The target is a putative phosphatase from Thermotogae, annotated as a C-terminal domain of histone macro H2A1 like protein.

Target sequence: MGTFETIGSVKVGDVEIRFIVGDITKLDVDAIVNAANSYLQHGGGVAGAISRAGGPEIQKESDEYVRKNGPVPPGGVAVTGAGNLKAKYIIHTVGPIGDKEGNDEIMKKAFENIFSKADELAINSVAIPFVGTGIFGYPLENFIKVCVDETLKFFSNYKGPIKLVVFCDIDSSKVRKLLHSFENSSEHLKQR

Starting minibinder: DIEEAIRELRAVIREYEKYIKEYPDDYNPEFRKILEEEYEDLKENLRKLERRHRRRRRGRRRRR

Structure prediction before any mutation:
């Protein structure tokens, strides 16, 4: 058994949406999304894993970004190189914290900005973690609903260079729930 | 594992405290507000986890 396992996929327009259980830092994709904080200090969770696996250049570039541009607001993104990871870029996004009013809108902005930035970078593949759903306390059910809605919205008529979007987490139950939600949404659209 | 989640969240909160303390007060006011809001949200998450953990521990003891 390898360090990751594809458990399913669906198509949205011309784009494959793939569901992987495993370590996102091991994926061979053009960009990996980081679940970052606003000051881009990558200490724990997915951010810590990315920084440790990718080496010090990711943090150096993150510090330079914040020095030049200021903090990344909730829902925003910043791009760095990927250090020693297989990816070319890290797209750092700042997701919601907790289950308070307005957090679904922050998550919507995060997805919009992730997809737009990936398109702007002219990459073919991007891997996305379950932003906010770990220790940051954003409810999984909220994440799933927003994720499905925003992915369908962006890619249904999309004609750009992105061909593969991966949703990845080490927790298989999260990945299966997201896959099932996409399958139900895709089937309803096909039947109509 | 709730105990591990509590330990990790406490570590993140300590990093926020350090960052806020070490950076100058003339930092962009909007950025400082974002940091402080994130810090308060993380502390609230910790309180929620700690309450859940205490309830689980008390529940296990009563079953014995």
């Amino acid at each position: 058994m390898g360090t990751f396992e594809t458990i399913g996929s669906v198509k949205v327009g011309d784009v494959e949406i793939r569901f992987i259980v495993g370590d996102i830092t091991k994926l061979d994709v053009d960009a990996i999304v980081n679940a970052a904080n606003s000051y881009l200090q990558h200490g724990g969770g997915v951010a810590g894993a990315i920084s440790r696996a990718g080496g010090p250049e990711i943090q150096k570039e993150s510090d330079e970004y914040v020095r030049k541009n200021g903090p990344v607001p909730p829902g925003g993104v910043a791009v760095t190189g990927a250090g020693n990871l297989k990816a070319k870029y890290i797209i750092h996004t700042v997701g919601p914290i907790g289950d308070k009013e307005g957090n679904d809108e922050i998550m919507k902005k995060a997805f919009e900005n992730i997809f737009s930035k990936a398109d702007e970078l002219a990459i073919n593949s991007v891997a996305i973690p379950f932003v906010g759903t770990g220790i940051f306390g954003y409810p999984l059910e909220n994440f799933i609903k927003v994720c499905v809605d925003e992915t369908l919205k962006f890619f249904s008529n999309y004609k750009g260079p992105i061909k593969l979007v991966v949703f990845c987490d080490i927790d298989s139950s999260k990945v299966r729930k997201l896959l099932h939600s996409f399958e139900n949404s895709s089937e309803h659209l096909k039947q109509r | 594992d709730i105990e591990e989640a509590i330990r990790e969240l406490r570590a993140v909160i300590r990093e926020y405290e350090k960052y806020i303390k070490e950076y100058p007060d003339d930092y962009n006011p909007e950025f400082r507000k974002i940091l402080e809001e994130e810090y308060e949200d993380l502390k609230e998450n910790l309180r929620k986890l700690e309450r859940r953990h205490r309830r689980r521990r008390r529940g296990r003891r009563r079953r014995r």

All structures and outcomes here are computed, so every verdict on binding is a prediction rather than a measurement.

What does E38→Y, in the binder's second helix, do to the starting design? The mutant is inferior by the score. The glutamate hydrogen-bonds to target S38 and rests against target I97, whereas with tyrosine the binder cannot be placed reliably. A bulky ring may be hard to accommodate in this version of the interface, though there are no trustworthy new contacts to check. The starting design remains the incumbent, the best design so far.

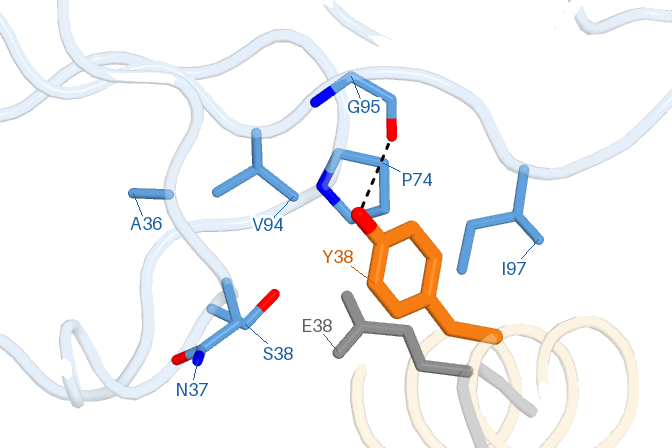
Binder E38→Y near target S38, P74, V94 and I97, with the old side chain in gray, the new one in orange and target residues in blue. Throughout, dashed lines are the polar contacts of just the one model drawn; the text counts only contacts that most of the models share.

How does D41→A, a turn further along that helix, fare? It comes out level by the score. The aspartate touches target I97 and forms a salt bridge with target K100, while alanine keeps only the I97 contact. The bridge appears dispensable here, perhaps because water competes well for both charges. The incumbent keeps D41.

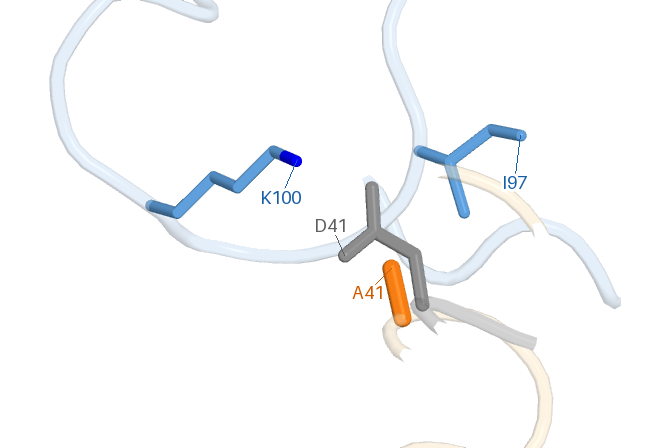
Binder D41→A beside target I97 and K100.

What about E8→R + L42→Y, one substitution in each helix? By the score, the pair is inferior. In the incumbent, binder E8 hydrogen-bonds to the backbone of target G45 and touches target I135, while binder L42 sits against target I97 and F136. The mutant has no dependable modelled position. Either the charge reversal or the larger ring could be responsible, and neither is carried forward.

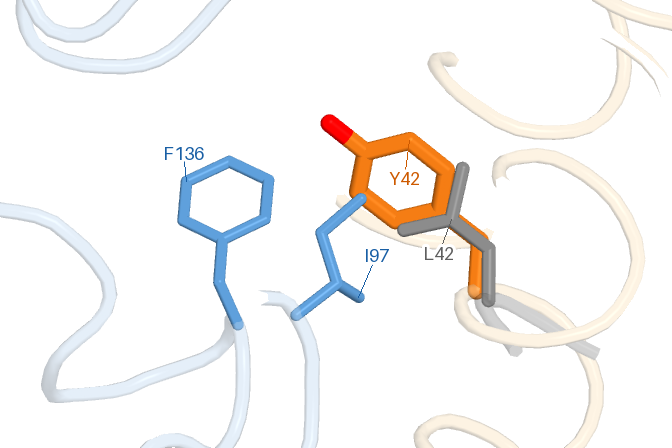
The L42→Y substitution in the binder, with target I97 and F136.

Where does A5→V, early in the first helix, leave the design? The score is essentially unchanged. Alanine only grazes target I135, and the larger valine makes proper contact with it. Elsewhere, binder Y16 gains a backbone hydrogen bond with target Y39, while binder Y19 loses touch with target Q41. These changes may offset one another, and A5 stays.

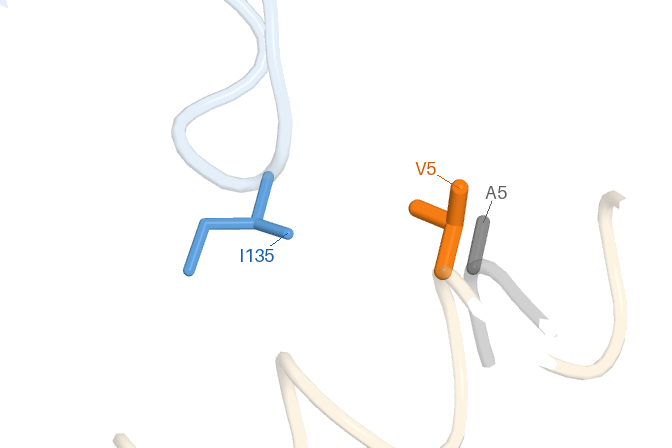
Binder A5→V next to target I135.

What comes of reversing a first-helix charge with E15→R? The mutant ties with the incumbent by the score. Glutamate hardly reaches target Y39, but the longer arginine lies against target Y39 and Q41 and hydrogen-bonds to the latter. The extra contacts bring no predicted benefit, possibly because pinning down a flexible side chain has its own cost. The substitution is not kept.

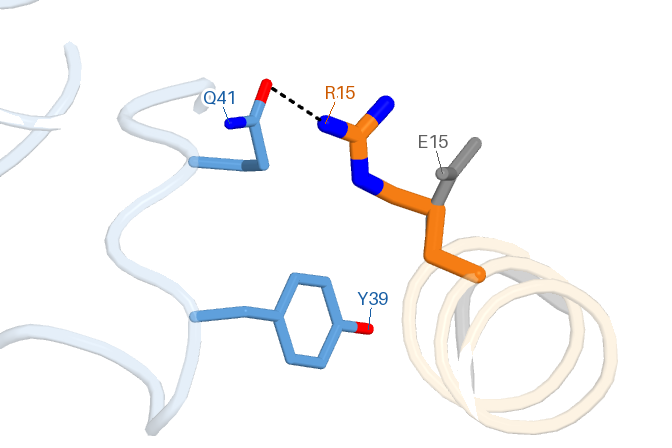
Binder E15→R with target Y39 and Q41, the old binder superimposed on the new pose.

How does the second helix respond to L42→R? This mutant is inferior by the score. Leucine meets two hydrophobic target residues, I97 and F136, and with arginine no convincing arrangement of the complex emerges. A likely reason is that a charged group pays heavily for leaving water to sit against such a greasy patch. Leucine stays.

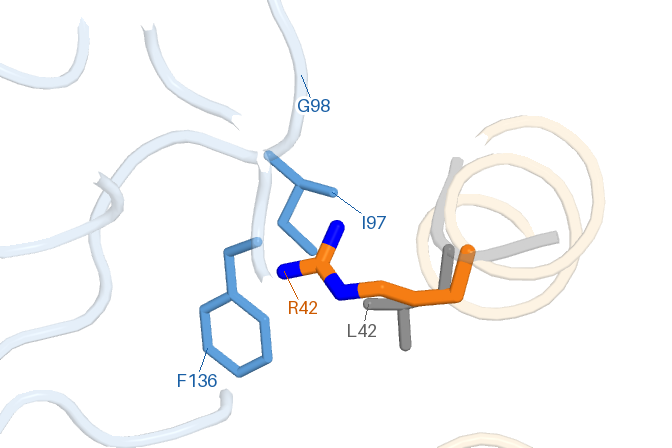
Binder L42→R near target I97, G98 and F136, with the mutant overlaid on the earlier design's pose.

And N45→D, one turn further on? The score marks it inferior, so the incumbent stands. Binder N45 hydrogen-bonds to the backbone of target F136, while the aspartate mutant's placement is too uncertain to interpret. The two side chains have nearly the same shape, but aspartate is charged and lacks the amide's hydrogen-bond donor. That suggests this stretch of target backbone needs a donor.

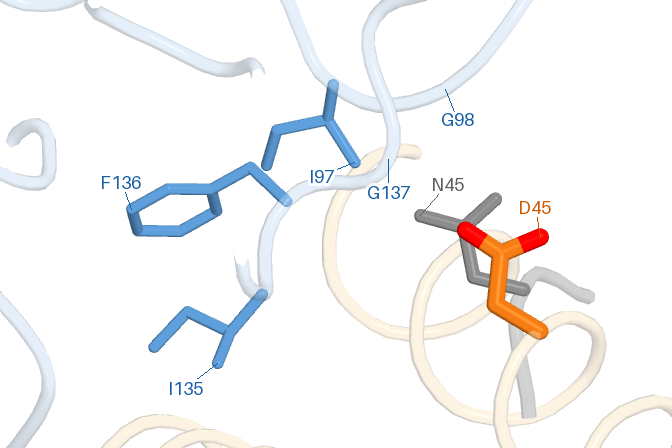
Binder N45→D among target I97, G98, I135, F136 and G137.

What happens with E8→T in the first helix? By the score, the two designs are comparable. The shorter threonine gives up the hydrogen bond to the backbone of target G45 and the contact with target I135, settling against target G44 instead. The glutamate's particular contacts therefore look replaceable, although the incumbent retains E8.

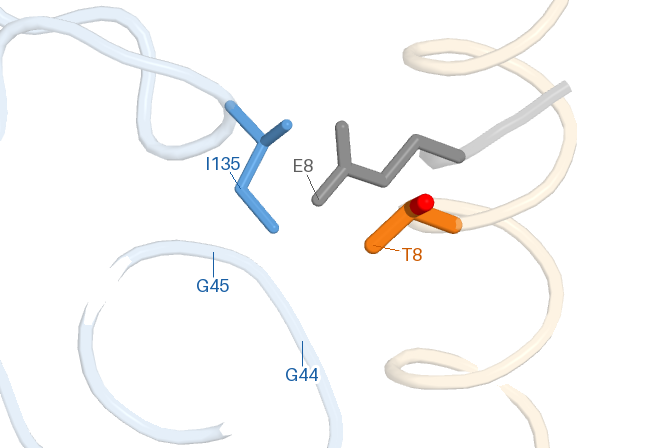
Binder E8→T with target G44, G45 and I135.

How does V12→T, on the same face of that helix, compare? It is on a par with the incumbent by the score. Valine leans on target I135, whereas threonine only brushes target I135 and F136. Exchanging a methyl for a hydroxyl loosens a hydrophobic contact at no clear cost, which implies that this contact carries little weight. V12 remains.

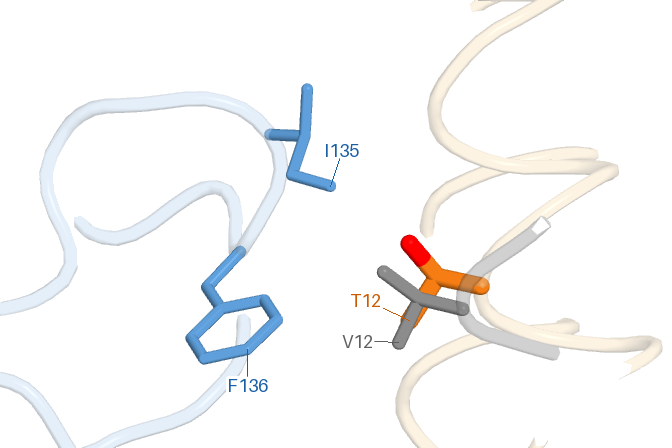
Binder V12→T facing target I135 and F136.

What does removing a second-helix charge with D41→N do? The score stays about where it was. Asparagine still touches target I97 and K100 but cannot form the salt bridge. Binder E44 now pairs with target K100, and binder Y23 reaches target Y39. A neighboring acid may be covering for the lost charge, though alanine is tolerated here without such help. The incumbent is unchanged.

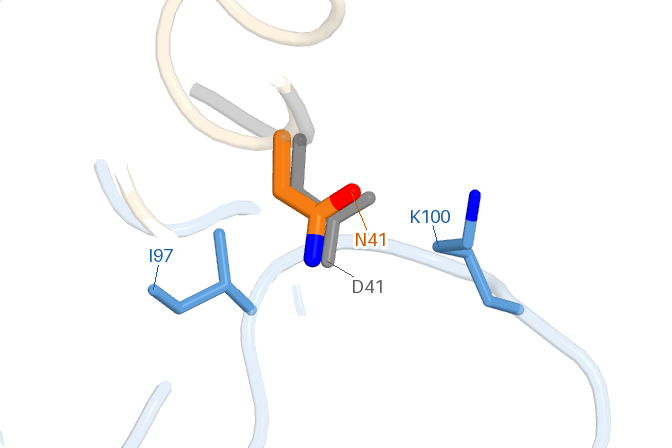
Binder D41→N alongside target I97 and K100.

What is the effect of Y16→H in the first helix? The mutant is superior by the score. Tyrosine lies against target N37 and Y39; histidine lets go of N37 but stays against Y39 and adds a hydrogen bond to it. A compact ring with polar nitrogens plausibly suits this target tyrosine, offering both a flat surface and a hydrogen-bonding partner. The H16 design becomes the incumbent.

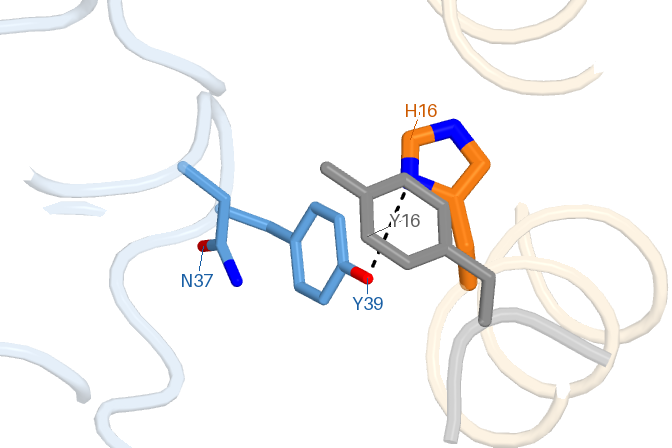
Binder Y16→H beside target N37 and Y39.

How does E38→Y, in the second helix, fare in this incumbent? By the score it is superior, and it is carried forward. Where glutamate hydrogen-bonds to target S38 and touches target I97, tyrosine bonds to the S38 backbone and spreads across target S38, Y39, P74, V94 and I97. The first helix gains too: binder A5 meets target I135, binder L9 meets target F136, and binder E8 bonds to the backbone of target G44. Binder L35 loses target Y39.

The same substitution is inferior in the starting design, which differs only at binder position 16. Perhaps the smaller histidine lets the binder settle in a way that makes room for the ring. A substitution's value can depend on the rest of the sequence.

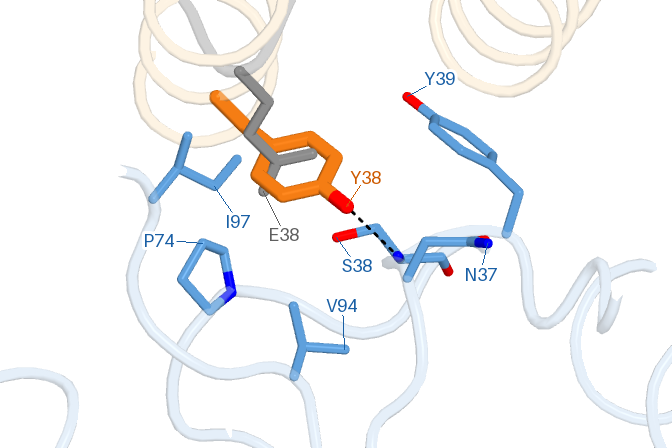
Binder E38→Y surrounded by target N37, S38, Y39, P74, V94 and I97.

What follows from L9→A + L42→K, which replaces a leucine in each helix? The mutant is far inferior by the score and is dropped. Both leucines contact target F136, and binder L42 also meets target I97; without them, the binder finds no reliable position. Lysine recalls the unfavorable arginine at position 42, but alanine also removes hydrophobic surface, so the blame cannot be assigned to either alone.

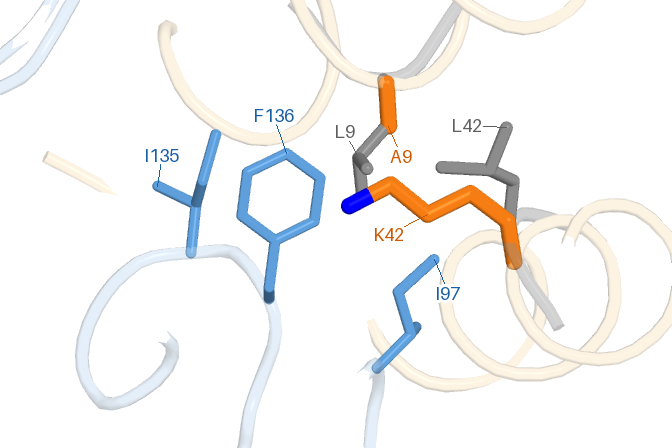
Binder L9→A + L42→K near target I97, I135 and F136, with the mutant placed on the earlier design's pose.

What about F31→H + Y38→E, both in the second helix? This combination is superior by the score and becomes the incumbent. The binder shifts, and position 31 trades target P73 for target G70 and P71. The restored glutamate gives up tyrosine's broad footprint but touches target N37 and S38, hydrogen-bonding to both the side chain and backbone of S38. Binder Y19 picks up target Q41, and binder I34 gains target P71 and P73. Meanwhile, binder A5 leaves target I135 and binder E8 leaves target G44.

The mutant differs from the earlier H16 incumbent only by F31→H, so histidine appears helpful when glutamate occupies position 38. Its smaller, more polar ring may fit the target's glycine and proline loop better. Whether Y38→E helps in itself is untested.

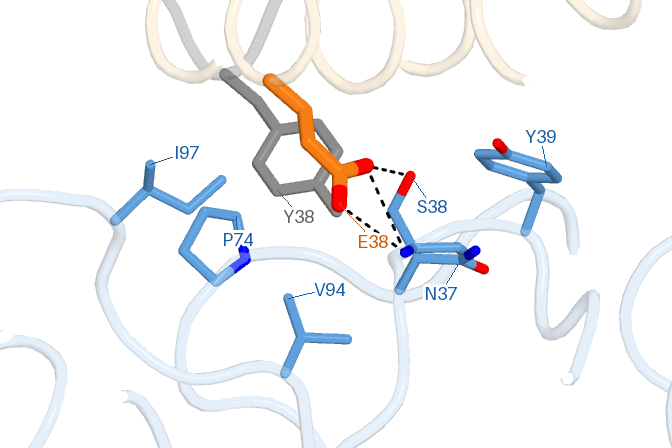
The Y38→E substitution in the binder, with target N37, S38, Y39, P74, V94 and I97.

How does lengthening a second-helix side chain with N45→Q turn out? It is inferior by the score. Asparagine hydrogen-bonds to the backbone of target I135 and F136, whereas glutamine merely rests on F136. The binder moves, gaining contacts with target G43, G44 and I135 through its A5 and E8, while its Y19, H31 and I34 lose target Q41, G70 and P71, respectively. Glutamine has the same amide, so the extra methylene probably puts the donor out of register. N45 stays.

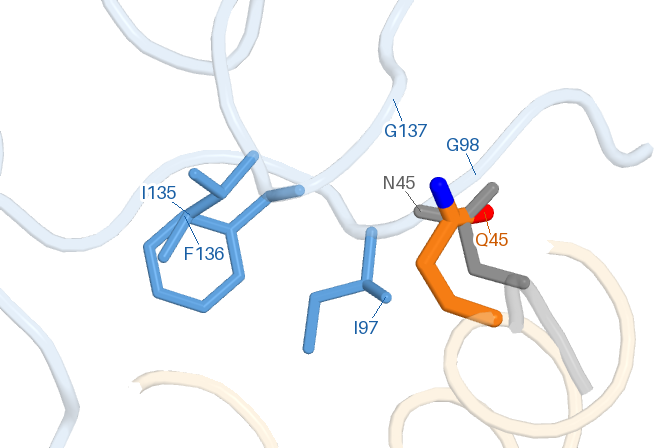
Binder N45→Q near target I97, G98, I135, F136 and G137.

What does D41→A + N45→Q do on that same helix? By the score it is far inferior, and neither substitution is kept. Alanine touches target I97 and K100 without the salt bridge, and glutamine again lacks the backbone hydrogen bonds. The binder shifts, bringing its A5, L9 and V12 against target I135, F136 and N37, respectively, and shedding the same contacts with target Q41, G70 and P71. The drop exceeds that of N45→Q alone, suggesting that the salt bridge, dispensable in the starting design, matters more in this setting.

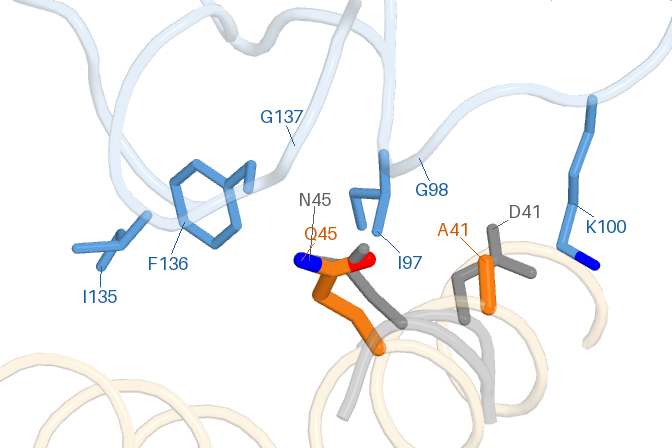
Binder D41→A + N45→Q with target I97, K100, I135 and F136 among the residues drawn.

And R60→G, near the binder's C-terminus? The mutant is about equal by the score. Neither arginine nor glycine makes lasting contact with the target, which probably explains why losing a charge and adding flexibility at this end of the second helix goes unnoticed. The incumbent keeps R60.

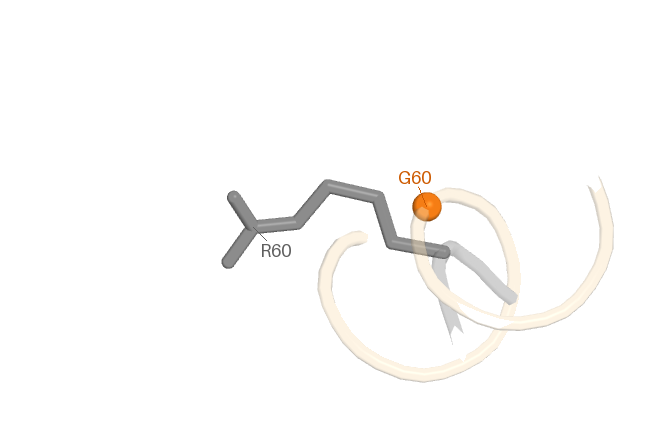
Binder R60→G, with no target residue near enough to draw.

What does H16→K, in the first helix, bring? The result is inferior by the score, so histidine stays. Histidine lies against target Y39, and lysine keeps that contact while adding a hydrogen bond to target S38. The contacts alone do not explain the loss, though a flexible, charged chain may be a poorer partner for the target's tyrosine than a compact ring.

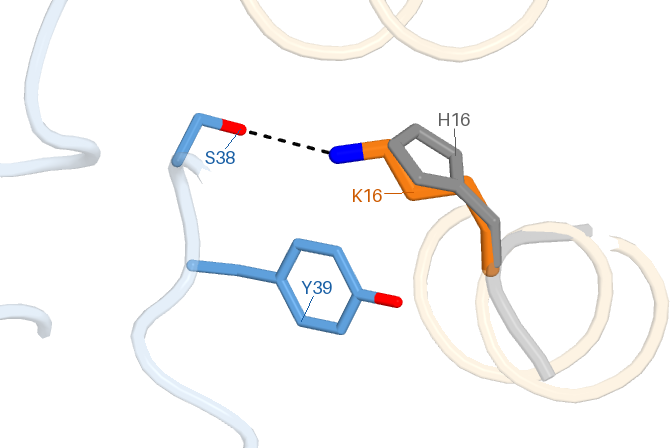
Binder H16→K beside target S38 and Y39.

The best design overall carries Y16→H + F31→H, with position 38 back at its original glutamate. It is far superior to the starting design by the score, and its interface is predicted with confidence.

Final sequence: DIEEAIRELRAVIREHEKYIKEYPDDYNPEHRKILEEEYEDLKENLRKLERRHRRRRRGRRRRR

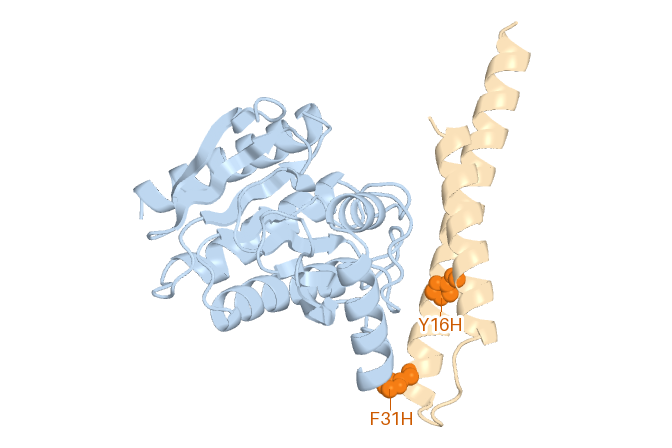
The whole final complex, with the target in pale blue, the binder in pale orange and the side chains changed by Y16→H + F31→H as orange spheres.

So what does this target want from a binder? The predictions favor a pair of helices that meets the target's loops with a hydrophobic center and well-placed polar groups on either side. Leucine at binder position 42 covers target I97 and F136, with binder V12 also resting on F136. Asparagine at binder position 45 appears to supply a donor of suitable length for the backbone of target I135 and F136. Glutamate at binder position 38 hydrogen-bonds to target S38; tyrosine is an alternative there, but it is favored only after H16 is in place.

Around target Y39 and the loop holding target G70 and P71, the predictions prefer compact polar rings, namely histidines at binder positions 16 and 31. Binder Y19, I34 and L35 add surrounding contacts, though none is tested by substitution. Toward the other end, binder D41 and K48 form salt bridges with target K100 and D99, respectively. The first seems to matter only in some settings, and the second is untested.

The predictions argue against a positive charge at binder position 42, an acid or a longer amide at 45, and lysine at 16. Extra contacts from binder positions 5 and 15 earn nothing noticeable. What they favor is a side chain whose size and polarity match the target loop it faces, judged in the design that will carry it.